Fitting a nanobody to the exposed strands of an acyl dehydratase

A binding site built largely from β-strands poses an awkward chemical problem. Greasy side chains that benefit from burial lie beside acids and bases that give up their water reluctantly, so a binder has to cover the former while finding partners for the latter. The target here, an acyl dehydratase from Mycobacteriales, presents such a surface, edged by loops. All structures and binding effects described are computed estimates, which only experiment could confirm.

The target sequence is: MSDASDRLWADDLSVGQIFEFGAHFVSEDELVDFARAWDPQDFHTDPDVAGRGPYGGLIASGLHTMSIYQKLNVTGVLNNWRVIAGKRLGDVEFLRPVRPGDTLTGSTVIDAIEFDDRDRALVTSSAELRNAEGKPVMRTVVEAYVHARPGRAHT

The starting nanobody is: EVQLVESGGGLVQPGGSLTLSCAASGFTIGPVNVAWYRQAPGKKRELVAGIVGDWRLIYADSVKGRFTISRDNAKNSVYLQMNSLRAEDTAVYYCAAVVFDPSLGRVVRYWGQGTLVTVSS

Here is the predicted structure of the unmutated complex.
């Protein structure tokens, strides 16, 4: 009951607020293992084929990049919020390839907070993942419900 | 050594203008997230303006239309142009940068020492 007492209510969030992610190192083993399981295209799984292709080497599945985003968002942001549920993961753009040896970081920015009559708010956020050189690799827009403080007046 | 050094603070009349500067050394400002924060006595430090990646400029609602953040990569500097200043803008202003440090393998937030802005008749 009190184990989440230091997590943020939706009322504690502000439009324009910026949250920074930590970092995730992308090993070749994790990249290939993910692709073999979930996106087994040969330029994600076979270094020789990928090396002869237009990318000049292995690149991560876009789904793997999305999964890294979710890990960084949970560990750096959502674990500190009173999240109810994800509603939408949308507007996903893959902007640059992710390669073995890359380290990914990123940010999320609150775009909107829409309180309703059920003591919650729909929080809309934009996120960008970046490589170690600061170049964007992925962007997305996410909607999640977050608990509001009980008894909040409706707007 | 990473350093952020703010300058340009001072005493100004309501309705006046100031430009704050933040000079960065020990890293290249262009690829990083940079921001201005402020802290009035007895209050929490709050975001004023930020440049997030290549894609977002963020302003607090209280400063929209009056303040402009910018970055000059050639001078390795960040600026805050403050127009139409009000008494409630009185605070210590801090420059911040979020930098991935490859030698540490992690993201580090750096702060400047602050520059005081006083808006008073």

Residues are numbered sequentially along each chain, without an antibody numbering scheme. In the starting model, the binder's CDR2 loop lies across the strands, with Val52 and Ile58 against target Ile18, Trp55 over target Ser126, Ala127, Glu128 and Arg139, and Arg56 paired with target Asp111. CDR1 supplies hydrogen bonds through Asn33, while CDR3 rests Val98 and Phe100 on the target. Each variant is made from the running best, initially this starting design.

Once Asn33→Asp/Ile58→Val is introduced, the predicted interaction between binder and target strengthens. In CDR1, Asn33 hydrogen bonds to target Glu20 and Ser107. Aspartate keeps the bond to Ser107 and adds a salt bridge to target Arg130, at the price of lying against the like-charged Glu20. In CDR2, the shorter Val58 still touches target Ile18 but gives up Gly16 and Val109, and binder Asp54 now sits near another acid, target Glu128. The salt bridge may outweigh these costs, although the two swaps cannot be judged separately. Both are carried forward.

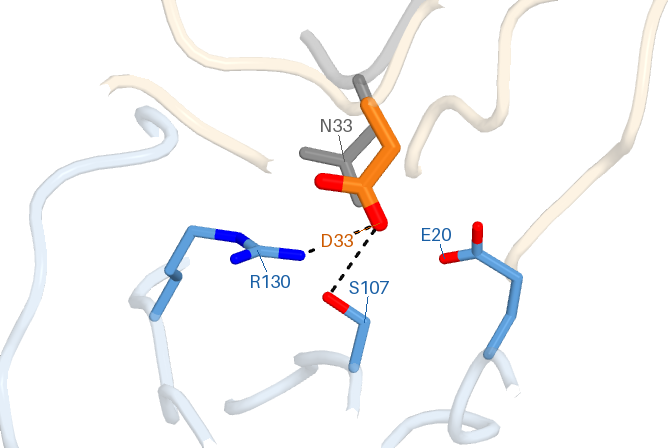
Asn33→Asp beside target Glu20, Ser107 and Arg130, with the old side chain gray, the new one orange and target residues blue. Here and below, any dashes link polar atoms that lie close in one sampled model; a bond that most other predictions lack is treated as absent in the text.

In the Asp33→Phe/Val58→Ile variant, predicted recognition of the target is far poorer than in the running best. The binder has no reliable placement, so its new contacts are unknown. Isoleucine merely restores the starting residue, which directs suspicion toward phenylalanine, a bulky ring unable to replace aspartate's polar bonds to target Ser107 and Arg130.

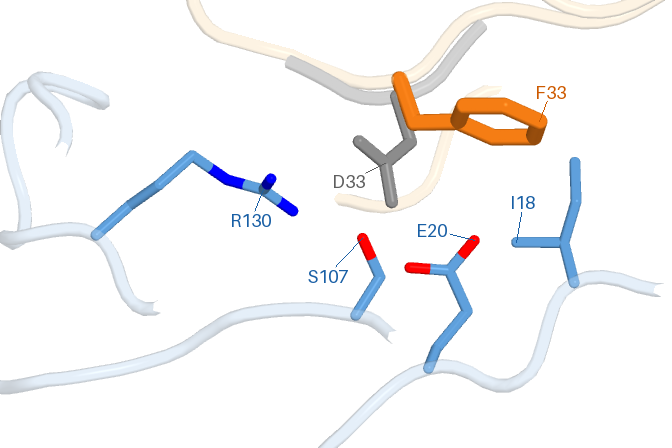
Asp33→Phe, laid onto the earlier design's pose, with target Ile18, Glu20, Ser107 and Arg130.

Pro31→Val/Val58→Ile is predicted to be a large setback. Before the swaps, CDR1 Pro31 rests on target Gly134 and binder Val58 on target Ile18; afterward, no convincing complex emerges. A branched valine might fit poorly against the target loop, but its effect is entangled with that of the isoleucine.

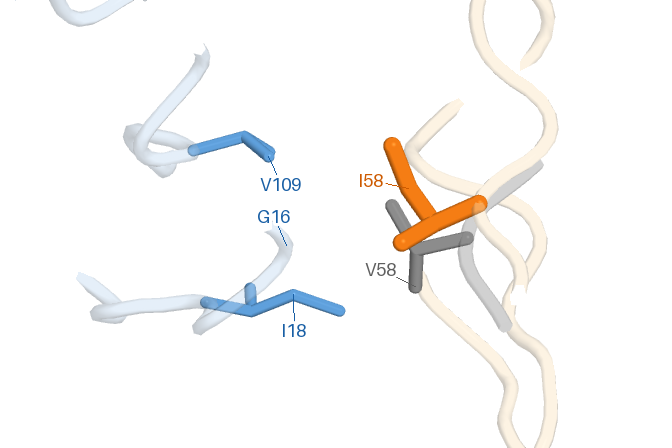
Val58→Ile with target Gly16, Ile18 and Val109.

With Trp55→Tyr/Val98→Ser in place, the modelled interaction weakens sharply. The bound arrangement becomes uncertain, leaving only the old contacts to reason from. Tyrosine offers a smaller ring to the target strands that Trp55 covers, and serine removes the nonpolar surface that Val98 lays against target Glu20. Either could loosen the packing.

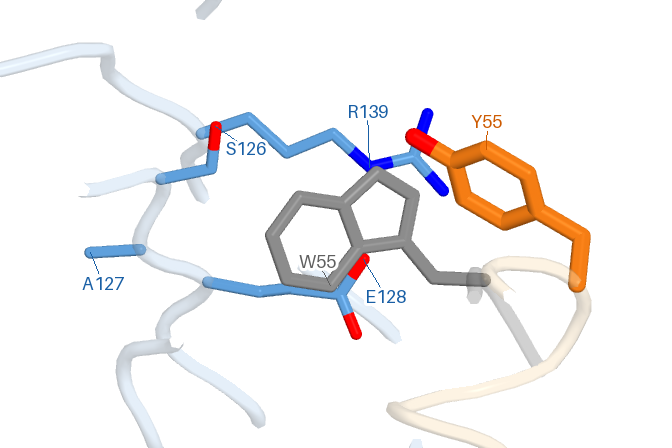
Trp55→Tyr with target Ser126, Ala127, Glu128 and Arg139.

The Asp33→Asn/Val98→His variant is expected to recognize the target much less well than the running best. Both binder positions previously touch target Glu20, and the variant settles into no dependable orientation. Asparagine lacks the charge for a salt bridge to target Arg130, while histidine may crowd a space that suits valine.

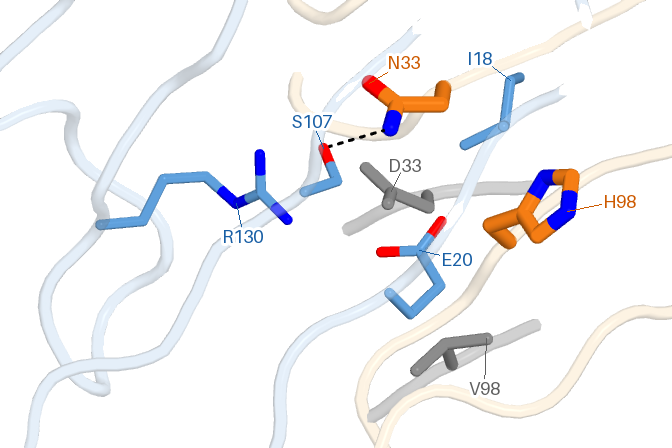
Asp33→Asn/Val98→His with target Ile18, Glu20, Ser107 and Arg130.

Asp33→Ser/Trp55→Asp is likely a major setback for computed binding. No trustworthy structure shows why. Serine gives up the charge facing target Arg130, and aspartate replaces a broad aromatic surface with a small acid that could be repelled by target Glu128.

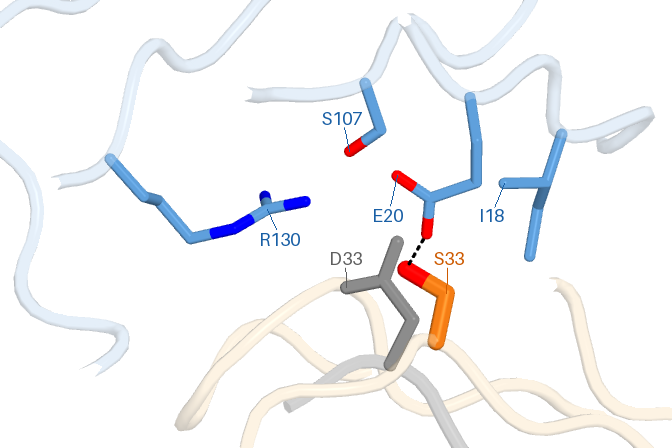
Asp33→Ser with target Ile18, Glu20, Ser107 and Arg130.

Once Arg56→Tyr/Val107→Glu is introduced, the predicted interaction weakens greatly. In the running best, binder Arg56 leans on target Val109 and pairs with target Asp111, while CDR3 Val107 touches target Gly22 and Thr105. The variant cannot be positioned with confidence. Plausibly, it suffers from losing an ion pair, from bringing a charge into a packed contact, or from both.

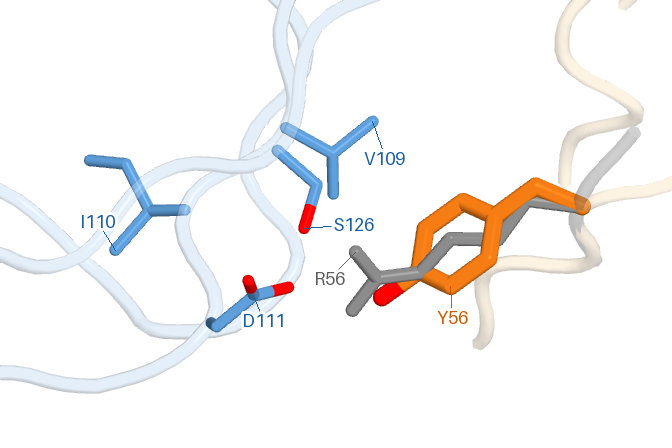
Arg56→Tyr, superimposed on the earlier design's pose, with target Val109, Ile110, Asp111 and Ser126.

In the Pro31→Glu/Val98→Ile variant, modelled recognition falls far below that of the running best. A flexible acid replaces the proline beside target Gly134, and the side chain facing target Glu20 grows by one carbon. The second swap looks mild, but without a credible bound structure neither can be excused.

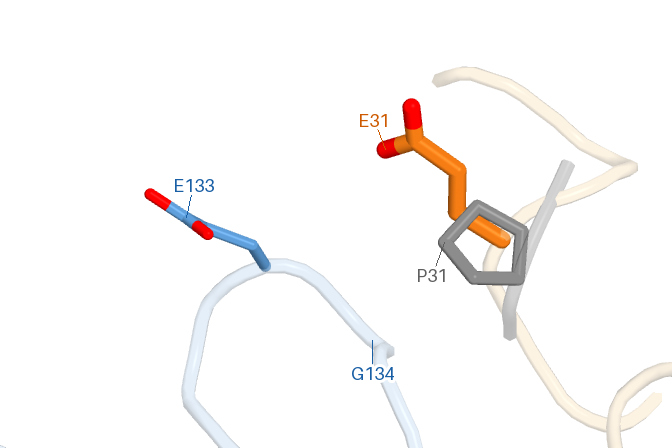
Pro31→Glu with target Glu133 and Gly134.

Asp54→His/Trp55→Lys is predicted to be a severe setback. In the running best, CDR2 Asp54 lies near target Glu128 but also forms a salt bridge with target Arg139, so replacing it removes an attraction along with a repulsion. Lysine could in principle pair with Glu128, yet it lacks tryptophan's flat face. These remain inferences, since the model finds no clear binding mode.

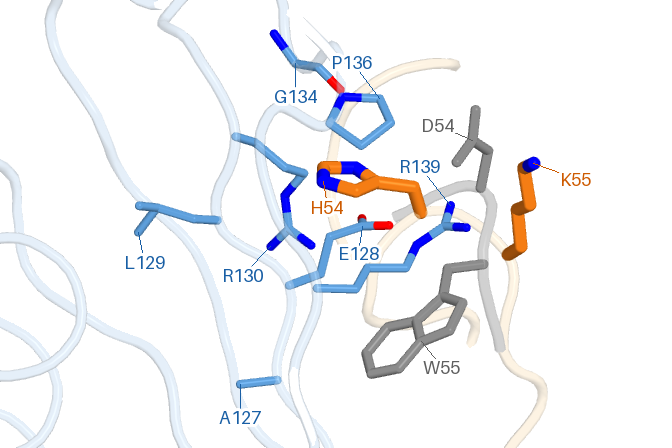
Asp54→His/Trp55→Lys, laid onto the earlier design's pose, with target residues including Ala127, Glu128, Arg130 and Arg139.

Once Pro31→Gly/Asp33→Ser is introduced, the predicted interaction strengthens greatly. Where proline presses on target Gly134, glycine only grazes that residue and Arg130. Binder Ser33 trades the salt bridge for hydrogen bonds to target Glu20, Ser107 and Arg130, and binder Asp54 no longer lies close to target Glu128. A hydroxyl both donates and accepts hydrogen bonds, which suits a spot between an acid and a base, and glycine may let CDR1 settle more comfortably. The same serine swap fares badly alongside Trp55→Asp, a reminder that a pair's outcome need not describe each member. This variant becomes the running best.

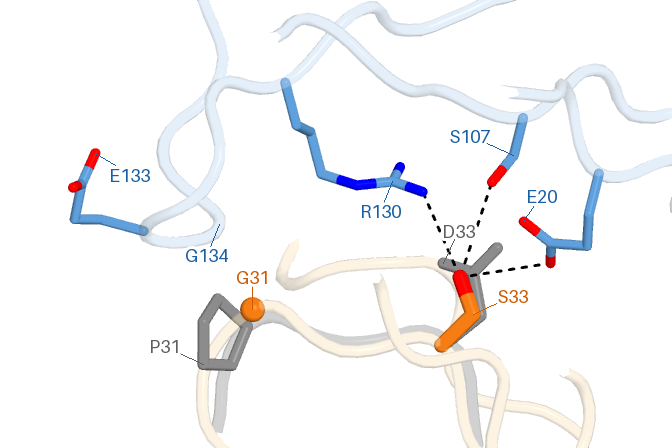
Pro31→Gly/Asp33→Ser with target Glu20, Ser107, Arg130, Glu133 and Gly134.

In the Gly31→Val/Ser33→Phe variant, computed recognition is far poorer than in the running best. Two small CDR1 residues become larger and hydrophobic, and no well-defined complex results. Crowding is a reasonable guess, as is the loss of serine's hydrogen bonds to target Glu20, Ser107 and Arg130.

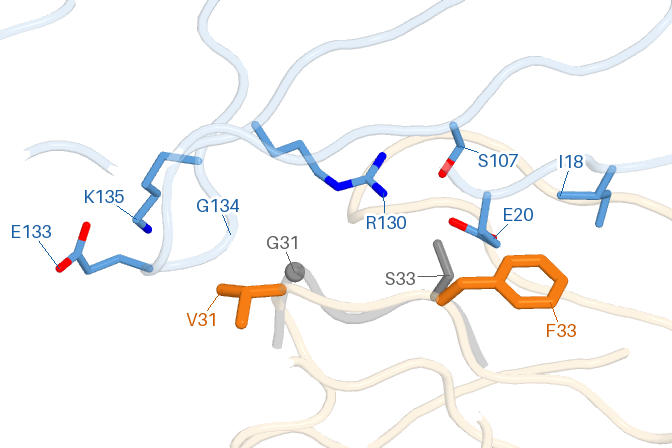
Gly31→Val/Ser33→Phe, overlaid on the earlier design's pose, with target residues including Glu20, Ser107, Arg130 and Gly134.

Ser33→Asp/Arg56→Lys is likely an improvement in modelled binding. Binder Asp33 regains its salt bridge to target Arg130 and keeps the hydrogen bond to target Ser107, though it again adjoins Glu20. Binder Lys56 preserves the ion pair with target Asp111 and rests on target Ser126 instead of Val109. Elsewhere, CDR3 Arg109 forms a salt bridge with target Glu20, which may make the neighboring aspartate easier to accommodate. Neither swap earns the credit alone, and both join Gly31 and Val58 in the running best.

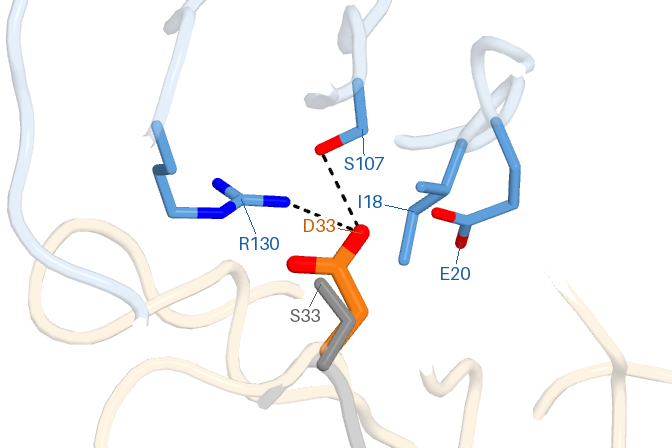
Ser33→Asp with target Ile18, Glu20, Ser107 and Arg130.

With Gly31→Pro/Pro102→Val in place, the interaction is predicted to weaken considerably. Binder position 31 still only brushes the target, now at Glu133 and Gly134, and CDR3 position 102 makes no lasting contact as either residue. Binder Lys56 even gains contact with target Val109. The contacts do not explain the loss, though adding one proline and removing another could alter the shapes these loops prefer.

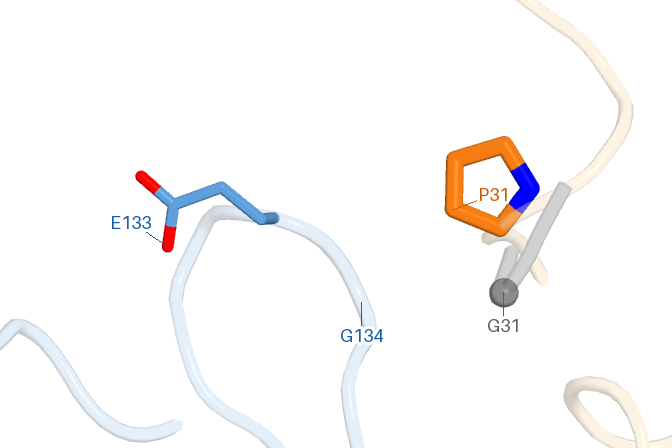
Gly31→Pro with target Glu133 and Gly134.

In the Trp55→Arg/Val98→Tyr variant, expected recognition is much poorer than in the running best. Binder Arg55 holds no stable contact, abandoning target Ser126, Ala127, Glu128 and Arg139. Binder Tyr98 still meets target Glu20, but binder Arg109 loses its salt bridge there, and binder Val107 shifts from target Gly22 to Thr105. Both the lost aromatic packing and the disturbed CDR3 may contribute.

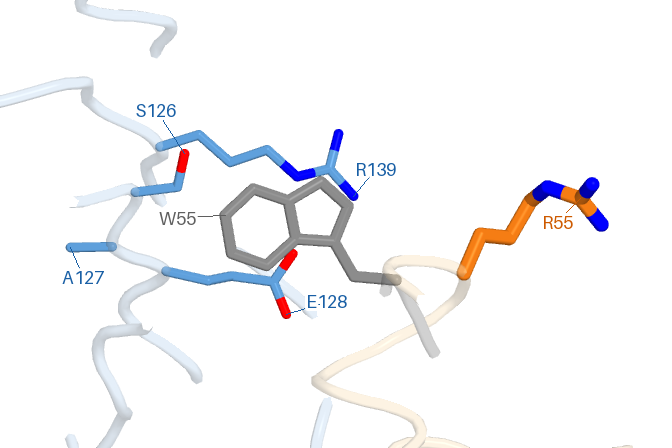
Trp55→Arg with target Ser126, Ala127, Glu128 and Arg139.

Phe100→Gln/Gly105→Phe is predicted to be a large setback. In CDR3, Phe100 spans target Ala23, Thr103 and Ala132, whereas glutamine retains only Ala132. Binder position 105 goes from skimming target Ala23 to lying against target Phe25, and binder Val107 again moves from target Gly22 to Thr105. The new aromatic contact apparently cannot make up for the other changes.

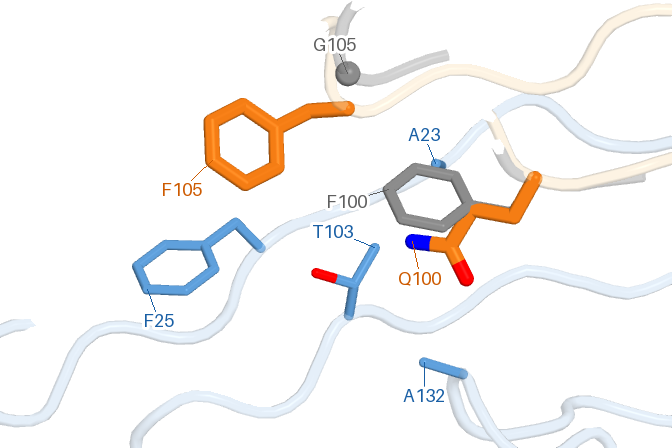
Phe100→Gln/Gly105→Phe with target Ala23, Phe25, Thr103 and Ala132.

The best design overall carries Pro31→Gly/Asn33→Asp/Arg56→Lys/Ile58→Val. It is predicted to bind far better than the start, with moderate confidence in the modelled interface.

Its sequence is: EVQLVESGGGLVQPGGSLTLSCAASGFTIGGVDVAWYRQAPGKKRELVAGIVGDWKLVYADSVKGRFTISRDNAKNSVYLQMNSLRAEDTAVYYCAAVVFDPSLGRVVRYWGQGTLVTVSS

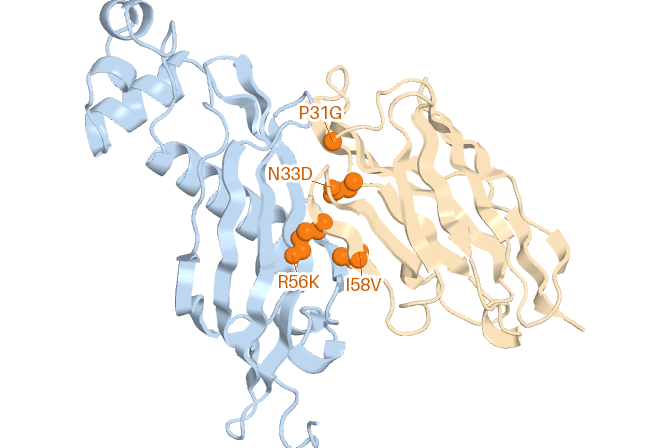
The whole final complex, with the target pale blue, the binder pale orange and side chains that differ from the start as orange spheres.

Because every swap comes with a partner, the lessons for single positions are inferences. The predictions favor aromatic anchors at binder Trp55, across the strands, and Phe100, against target Ala23, Thr103 and Ala132. Compact valines complete the packing, with binder positions 52 and 58 on target Ile18, position 98 on target Glu20 and position 107 on target Gly22.

Among polar contacts, they favor a small hydrogen-bonding residue at binder position 33, aspartate or serine, facing target Ser107 and Arg130, with glycine nearby at 31. They also favor positive side chains at binder positions 56 and 109, opposite target Asp111 and Glu20 respectively. They argue against replacing either aromatic anchor or Val98, putting a bulky hydrophobe at 33, enlarging 31, removing the charge at 56 or adding an acid at 107.